Client: The target is a bacterial Rrf2 family transcriptional regulator, with this sequence: MISRTGLHALKALALLSELPEGEYAGAAAIAKEIGAPQNYLGKLLQTLSHVGLVESQKGKGGGFRMAKNAGKTSLYDVIEPIEQVSRWGGCFLGRNKCSSTSPCALHTKWKFTRDTYLNFLKTTTLSEISDKN

The starting minibinder is: MSKSAKKFTFELLEEVKKNISKDDFEMLEKMINDPKMAEMAFLMILQTAFVKNGISNKQYMNYLFRFDDLLDAD

Modelled complex:
């Protein structure tokens, strides 16, 4: 599953995508809207800015907005820098790998869930989950 | 997981019930009631809704966002 951090990133980007063109939102306002601590969200927004998904403006009235063309970014490309989702190759029940000698009771169902989830992330864009589109 | 998130997860399980086996339904029901497995159960149920009930990408994300909101509801 996407961690709380990955979900907060998607919520923040969805919120920013709904801003009027040219407007910025401050970290405090975003944090209040998505229900996250402000310092935590500020660090998250800096990460998203670093990978090119948000733009920031310094100074009084500064804040964040969705970067141009970020809507074409897949959900996978949003959360991978944050969650390292590619590490989900192991058994969901905390084993490093699923083993034929000690099979996880949920192995087949986890593999189905993981594969479908990863495909959804890779084939879905930010614009496809935004109210703007 | 909170009472609200658990209730929401059971409601989604009922929505997919006709598209899964009785054995799978019972397994997911037990998983929702196990604090260690409840979030995995939600994701498995959501993916079933996506694949078998054909919910849209936007509905999928709305379920994820609502679940996350409900984790802190209590």
């Amino acid at each position: 599953m996407i961690s709380r951090t990955g979900l907060h990133a998607l919520k923040a980007l969805a919120l920013l995508s709904e801003l009027p063109e040219g407007e910025y939102a401050g970290a405090a306002a975003i944090a209040k809207e998505i229900g996250a601590p402000q310092n935590y969200l500020g660090k998250l927004l800096q990460t998203l800015s670093h990978v090119g998904l948000v733009e920031s403006q310094k100074g009084k009235g500064g804040g964040f907005r969705m970067a141009k063309n970020a809507g074409k970014t897949s959900l996978y490309d949003v959360i991978e820098p944050i969650e390292q989702v590619s590490r989900w190759g192991g058994c969901f029940l905390g084993r490093n790998k699923c083993s034929s000698t000690s099979p996880c009771a949920l192995h087949t169902k986890w593999k189905f869930t993981r594969d479908t989830y990863l495909n959804f992330l890779k084939t879905t864009t930010l614009s496809e989950i935004s109210d703007k589109n | 997981m909170s009472k609200s998130a658990k209730k929401f997860t059971f409601e989604l399980l009922e929505e997919v019930k006709k598209n899964i086996s009785k054995d799978d339904f019972e397994m997911l029901e037990k998983m929702i009631n196990d604090p260690k497995m409840a979030e995995m159960a939600f994701l498995m149920i959501l993916q079933t809704a996506f694949v078998k009930n054909g919910i849209s990408n936007k509905q999928y994300m709305n379920y994820l966002f609502r679940f996350d909101d409900l984790l802190d509801a209590d």

Consultant: All structures and binding effects here come from computation, not from measurement.

Client: The first round is F65R in the binder. What happens?

Consultant: It is predicted to be deleterious. F65, on binder helix 4, rests against the target's L10 and K11. The arginine variant cannot be placed reliably, so I can only infer that a positive charge is a poor substitute for a ring beside a leucine and a lysine. The starting design remains the template, the best version so far, on which each replacement is made.

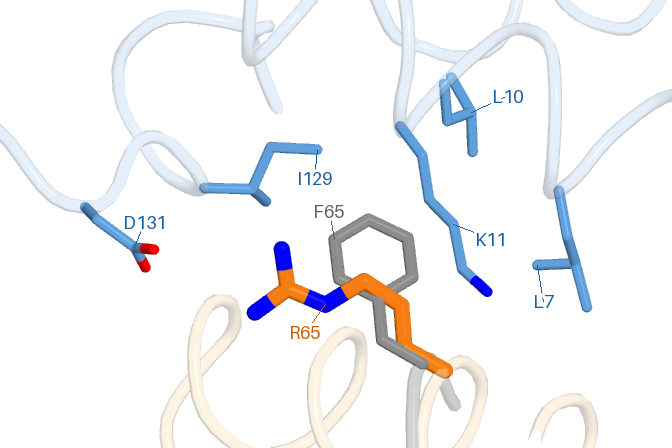
F65R near target residues L7, L10, K11 and I129, with the old side chain gray, the new one orange and the target's residues blue. These views use one predicted model apiece and draw its polar contacts as dashes; a bond that most other predictions lack is treated as absent in the text.

Client: What about V51T, on helix 3?

Consultant: The prediction is neutral, and the template stays. Valine only grazes the target's T116, and the similarly shaped threonine does the same. With so little contact, exchanging a methyl for a hydroxyl probably matters little.

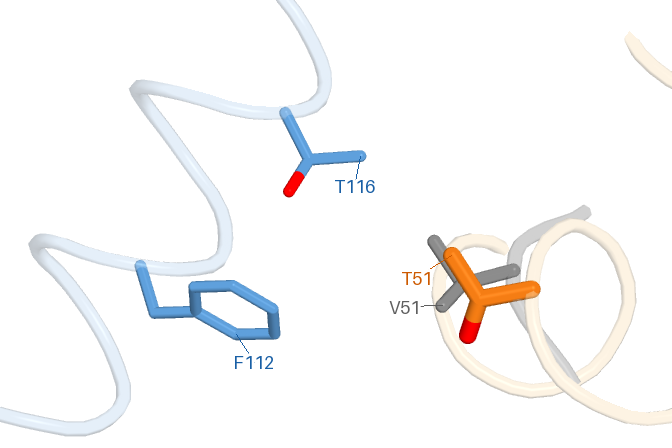
V51T beside the target's F112 and T116.

Client: How does L43N fare on the same helix?

Consultant: It comes out far behind in the prediction. Leucine lies against the target's M1 and W88, while the asparagine variant yields no trustworthy bound arrangement. A short, polar amide presumably cannot replace a hydrocarbon side chain among such nonpolar neighbours.

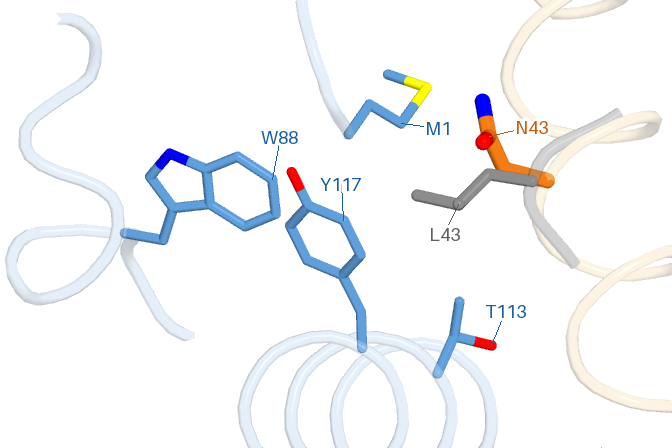
L43N with the target's M1, W88, T113 and Y117.

Client: And K58N, on helix 4?

Consultant: That is a predicted loss. Lysine forms a salt bridge with the target's D131, whereas asparagine merely brushes its E128 and I129. Elsewhere, binder M37 reaches target L93, and binder D68 stops leaning on target K11. Losing the charge pair is the simplest explanation, since asparagine is both shorter and uncharged.

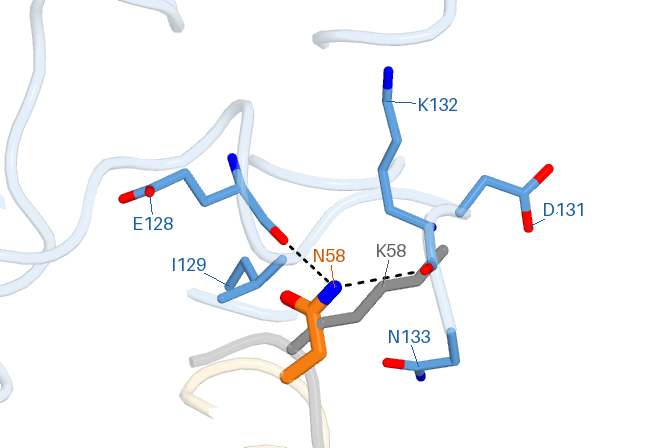
K58N near the target's E128, I129 and D131.

Client: What does L43M do?

Consultant: The modelled interface improves, and L43M enters the template. Where leucine meets the target's M1 and W88, methionine settles against its W110 and Y117. Binder F50 also gains contact with target T116, and binder M61 with target L10. Unlike asparagine, methionine keeps the position nonpolar, and its longer, unbranched chain may reach these aromatic rings more easily than leucine can.

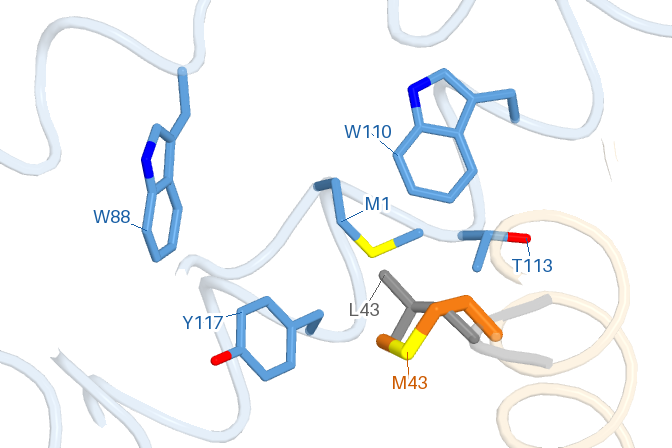
L43M among the target's M1, W88, W110 and Y117.

Client: On that template, what is the effect of F65Q?

Consultant: The variant is predicted to bind more weakly. Glutamine still touches the target's K11 but gives up the ring's contact with target L10. Binder D68 also loses its salt bridge to K11. A new hydrogen bond from binder N57 to target T124 apparently cannot make up for this and the reduced nonpolar cover.

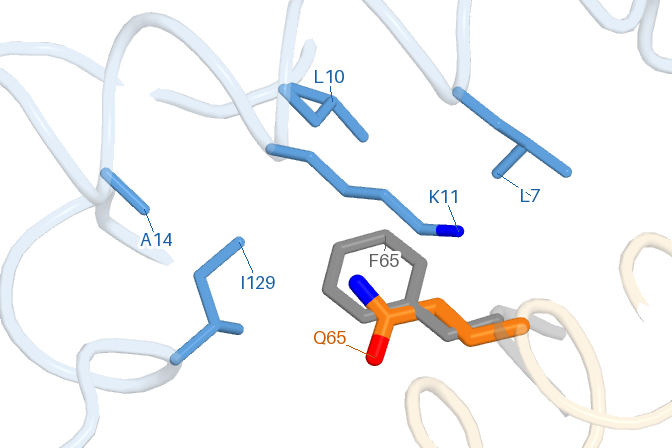
F65Q beside the target's L7, L10 and K11.

Client: The next round is E39S, on helix 3. How does it compare?

Consultant: It comes out about level in the prediction and is not kept. Glutamate and serine both touch the target's M1, and binder M61 picks up target L75 without a clear benefit. The negative charge at binder position 39 seems dispensable.

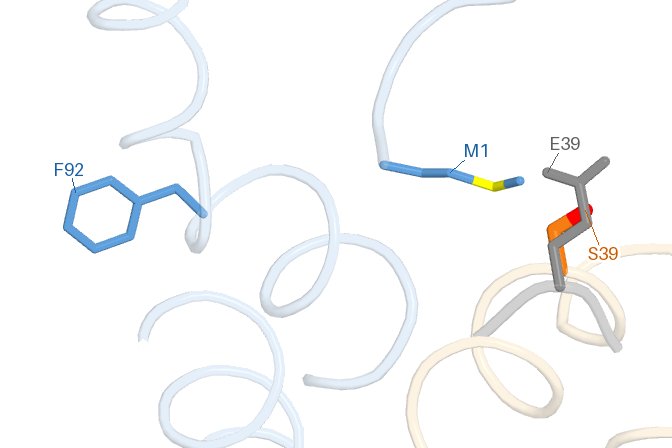
E39S with the target's M1 and F92.

Client: And Q47M, further along that helix?

Consultant: The modelled interface deteriorates. Glutamine sits against the target's F112, T113 and T116, and methionine meets the same residues. Farther off, binder M61 gains target L75, while binder D68 fits less closely against target K11. These contacts do not clearly explain the loss, though a polar amide may suit the threonine hydroxyls better.

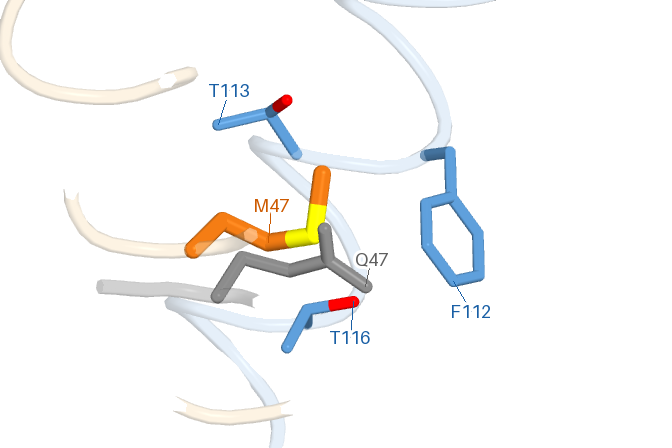
Q47M against the target's F112, T113 and T116.

Client: What about Q47H?

Consultant: It comes out behind in the prediction. Histidine keeps glutamine's neighbours and adds a hydrogen bond to the target's T116, while contacts shuffle along binder helix 4, where M61 trades target L10 for L75. The rigid ring may fit less comfortably than an amide. An extra hydrogen bond does not by itself make a better design.

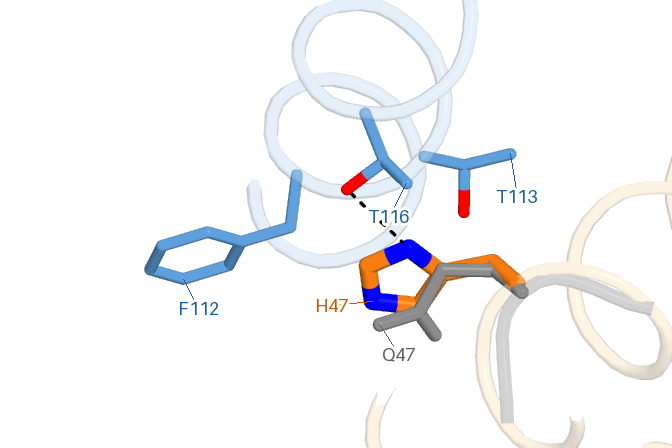
Q47H beside the target's F112, T113 and T116.

Client: And Q47I?

Consultant: Here the predicted loss is large. Isoleucine retains the target's F112, T113 and T116 and also reaches its Y117. Binder V51, N57 and L64 gain contacts as M61 and D68 give some up, so the contacts alone do not account for the drop. Perhaps a nonpolar side chain branched close to the backbone sits awkwardly against the threonines.

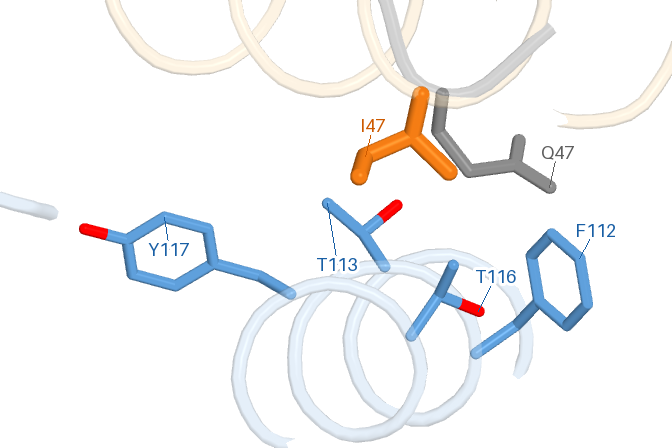
Q47I with the target's F112, T113, T116 and Y117.

Client: Back on helix 4, how does F65D do?

Consultant: It is predicted to be strongly deleterious. Aspartate makes a salt bridge with the target's K11 but abandons target L10, and binder M44, D68 and L71 lose contacts too. I infer that a charge pair is poor compensation for removing a broad nonpolar surface here, especially with the binder's acidic D68 and D69 already nearby.

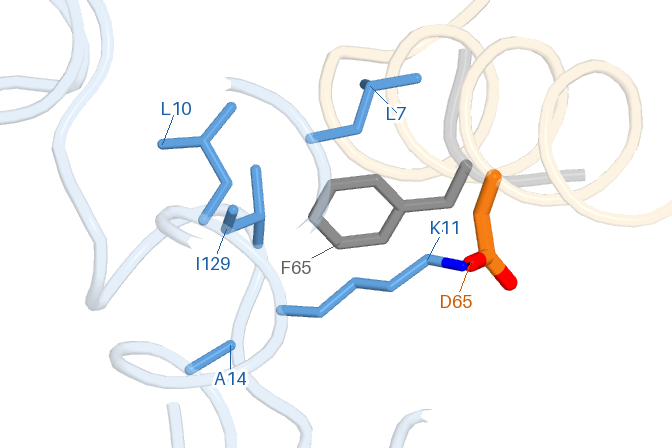
F65D near the target's L7, L10 and K11.

Client: What happens with L71F, near the binder's C-terminus?

Consultant: Essentially no change is predicted, so leucine stays. It rests on the target's R4, which phenylalanine only skims. Binder M44 and D68 also ease away from target L106 and K11, respectively. Close contact from position 71 appears to contribute little.

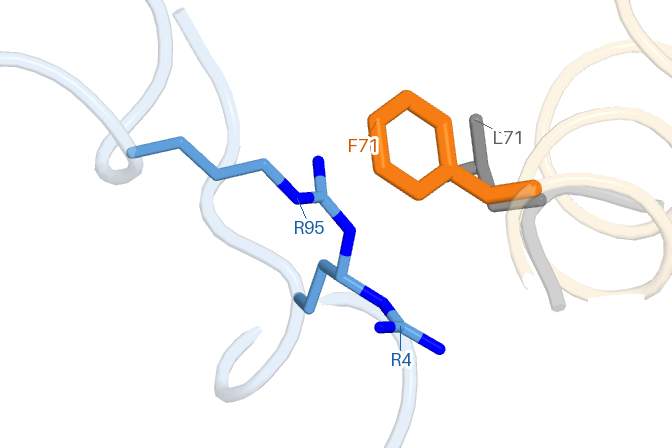
L71F with the target's R4 and R95.

Client: And D72K, next to it?

Consultant: Weaker binding is predicted. Aspartate pairs with the target's R4. Lysine gives up that salt bridge and hydrogen bonds instead to the target's H8 and the backbone of its I34 and G35, while coming close to the positive target K11. Exchanging attraction for repulsion probably outweighs the new bonds.

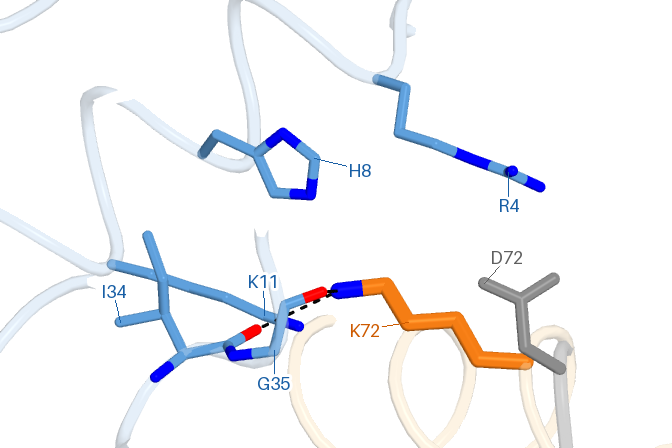
D72K among the target's R4, H8, K11, I34 and G35.

Client: What does the round with Y60M show?

Consultant: A predicted gain, so Y60M joins L43M in the template. On helix 4, tyrosine and methionine both lie against the target's Y117 and F120, and the differences appear around them. The backbone of binder M43 now hydrogen bonds to Y117, and binder M37 and N57 meet target L93 and T124, respectively. Binder D68 loses its salt bridge to target K11, and binder L71 leaves target R4. A slimmer, flexible side chain may let the helices seat better around the target's rings.

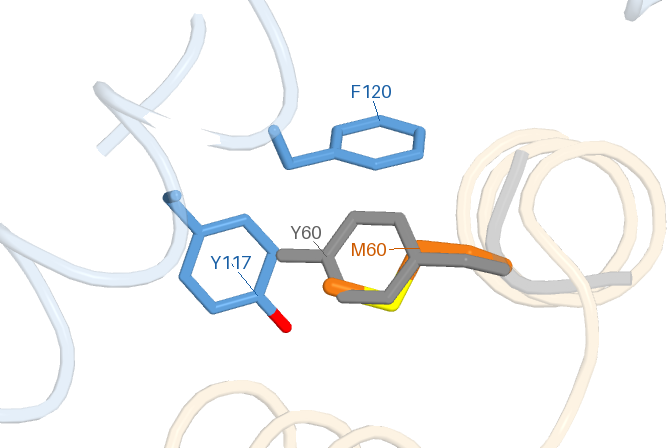
Y60M against the target's Y117 and F120.

Client: With that in place, what about F65Y?

Consultant: It is predicted to be neutral, and the template keeps phenylalanine, which now touches the target's L7, L10 and K11. Tyrosine holds L7 and K11 but not L10. Meanwhile, binder L46 gains target Y117, and the backbone of binder D68 hydrogen bonds to target R4. Glutamine and aspartate also lose L10 but fall behind, which suggests that keeping an aromatic ring matters more than that particular contact.

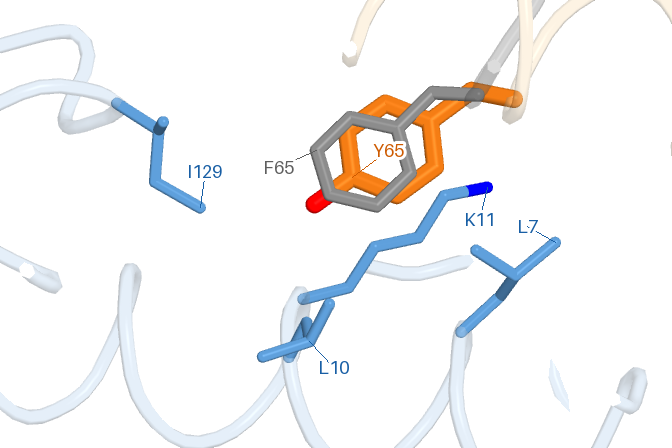
F65Y beside the target's L7, L10, K11 and I129.

Client: How does Q47N compare with the template?

Consultant: The two are about even in the prediction, and glutamine stays. Both amides touch the target's T113 and T116. The backbone hydrogen bond from binder M43 to target Y117 disappears, while one from binder D68 to target R4 appears. The position seems to tolerate a shorter side chain if the amide is preserved.

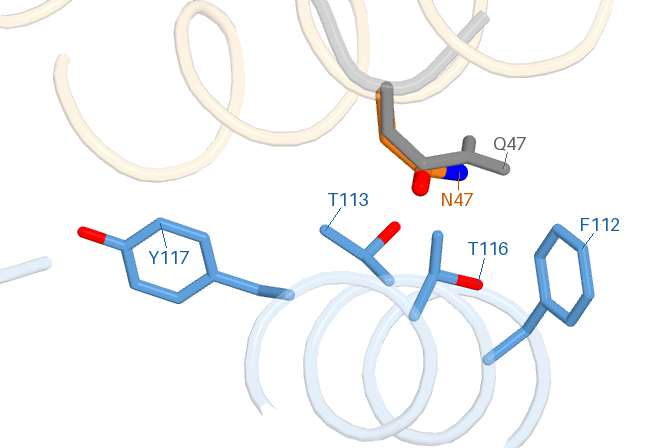
Q47N near the target's F112, T113, T116 and Y117.

Client: And Q47L?

Consultant: That replacement is predicted to be deleterious. Leucine keeps the target's T113 and T116 and adds its Y117. However, binder M43 loses its hydrogen bond to Y117, binder M60 loses contact with that ring, and binder F50 leaves target T116. Leucine may disturb its neighbours' fit. It is close to asparagine in shape, so the comparison also points to a preference for the amide.

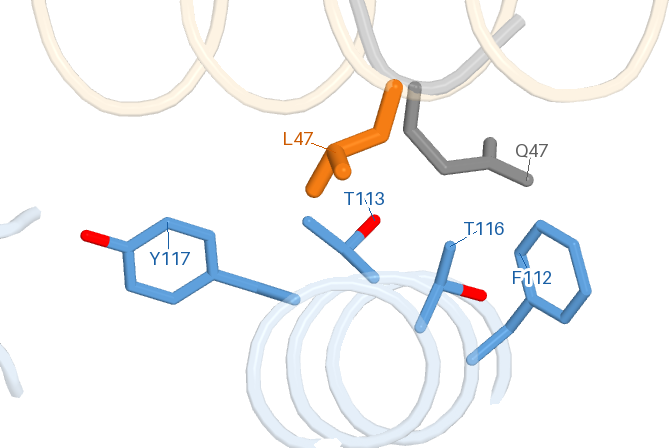
Q47L with the target's F112, T113, T116 and Y117.

Client: What is the result for M60R?

Consultant: The modelled interface deteriorates sharply. Methionine spans the target's Y117 and F120, but arginine holds only F120. Binder M43 loses its hydrogen bond to Y117, and binder F50 comes away from target T116 and F120, although binder D68 regains its salt bridge with target K11. A long, charged side chain probably disrupts this largely nonpolar cluster, which accepts tyrosine and prefers methionine.

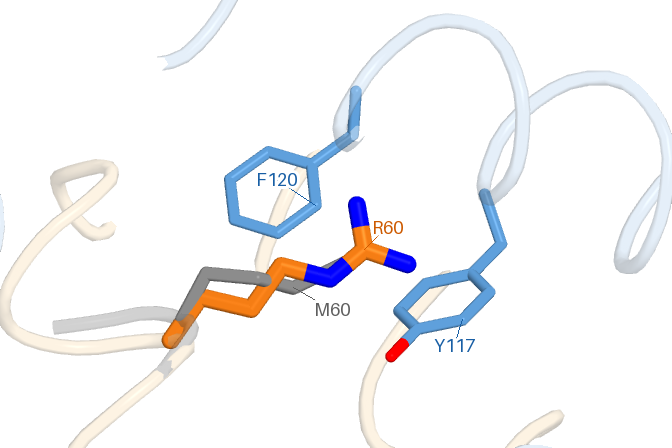
M60R beside the target's Y117 and F120.

Client: What about F65W?

Consultant: This variant is predicted to bind more tightly and becomes the template. Tryptophan keeps phenylalanine's contacts with the target's L7, L10 and K11, extends to its I129, and hydrogen bonds to the L7 backbone. Elsewhere, binder M37 lets go of target L93. The indole likely helps by offering both a wider aromatic surface and an NH donor, though their contributions cannot be separated here.

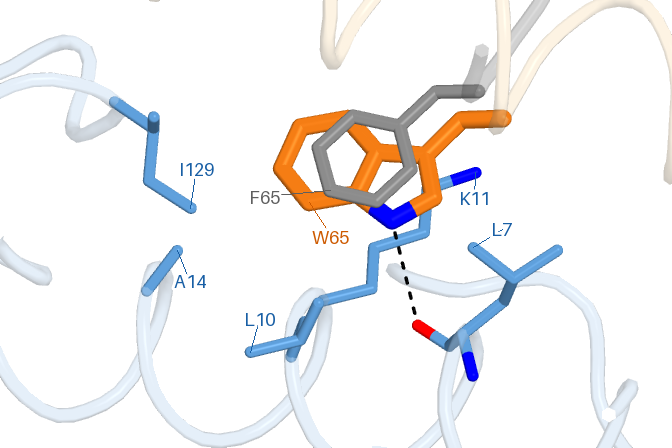
F65W among the target's L7, L10, K11, A14 and I129.

Client: Which design is best overall?

Consultant: The one carrying L43M/Y60M/F65W, which comes out far ahead of the start in the prediction and has a confidently modelled interface. Its sequence is: MSKSAKKFTFELLEEVKKNISKDDFEMLEKMINDPKMAEMAFMMILQTAFVKNGISNKQMMNYLWRFDDLLDAD

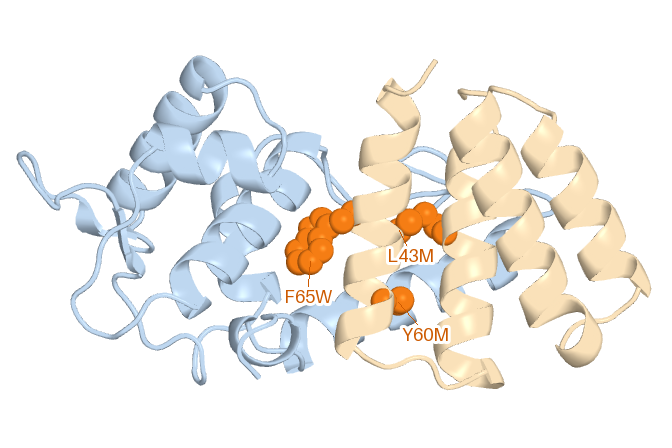
The whole final complex, with the target pale blue, the binder pale orange and the side chains of L43M/Y60M/F65W as orange spheres.

Client: So what does this target want from a binder?

Consultant: The predictions favor a nonpolar core on binder helices 3 and 4. At positions 43 and 60 they prefer flexible methionine, with both meeting the target's Y117 and M60 also covering its F120. At binder position 65 they favor an aromatic ring, best of all tryptophan, against the target's L7, L10, K11 and I129. Binder M40, M44, F50 and M61 also line the modelled interface, but no round tests them.

The favored polar residues are specific too. Binder position 47 does best with an amide, glutamine or asparagine, facing the target's T113 and T116. Toward the edges, the predictions favor complementary charges, with binder K58 opposite target D131 and binder D72 opposite target R4. Binder positions 39, 51 and 71 each tolerate the one replacement tried.

The predictions argue against asparagine at binder position 43, arginine at 60, charged or amide side chains at 65, and nonpolar side chains or histidine at 47, as well as against breaking the salt bridges at 58 and 72. They favor matching each side chain's shape and chemistry to its surroundings over simply adding a contact.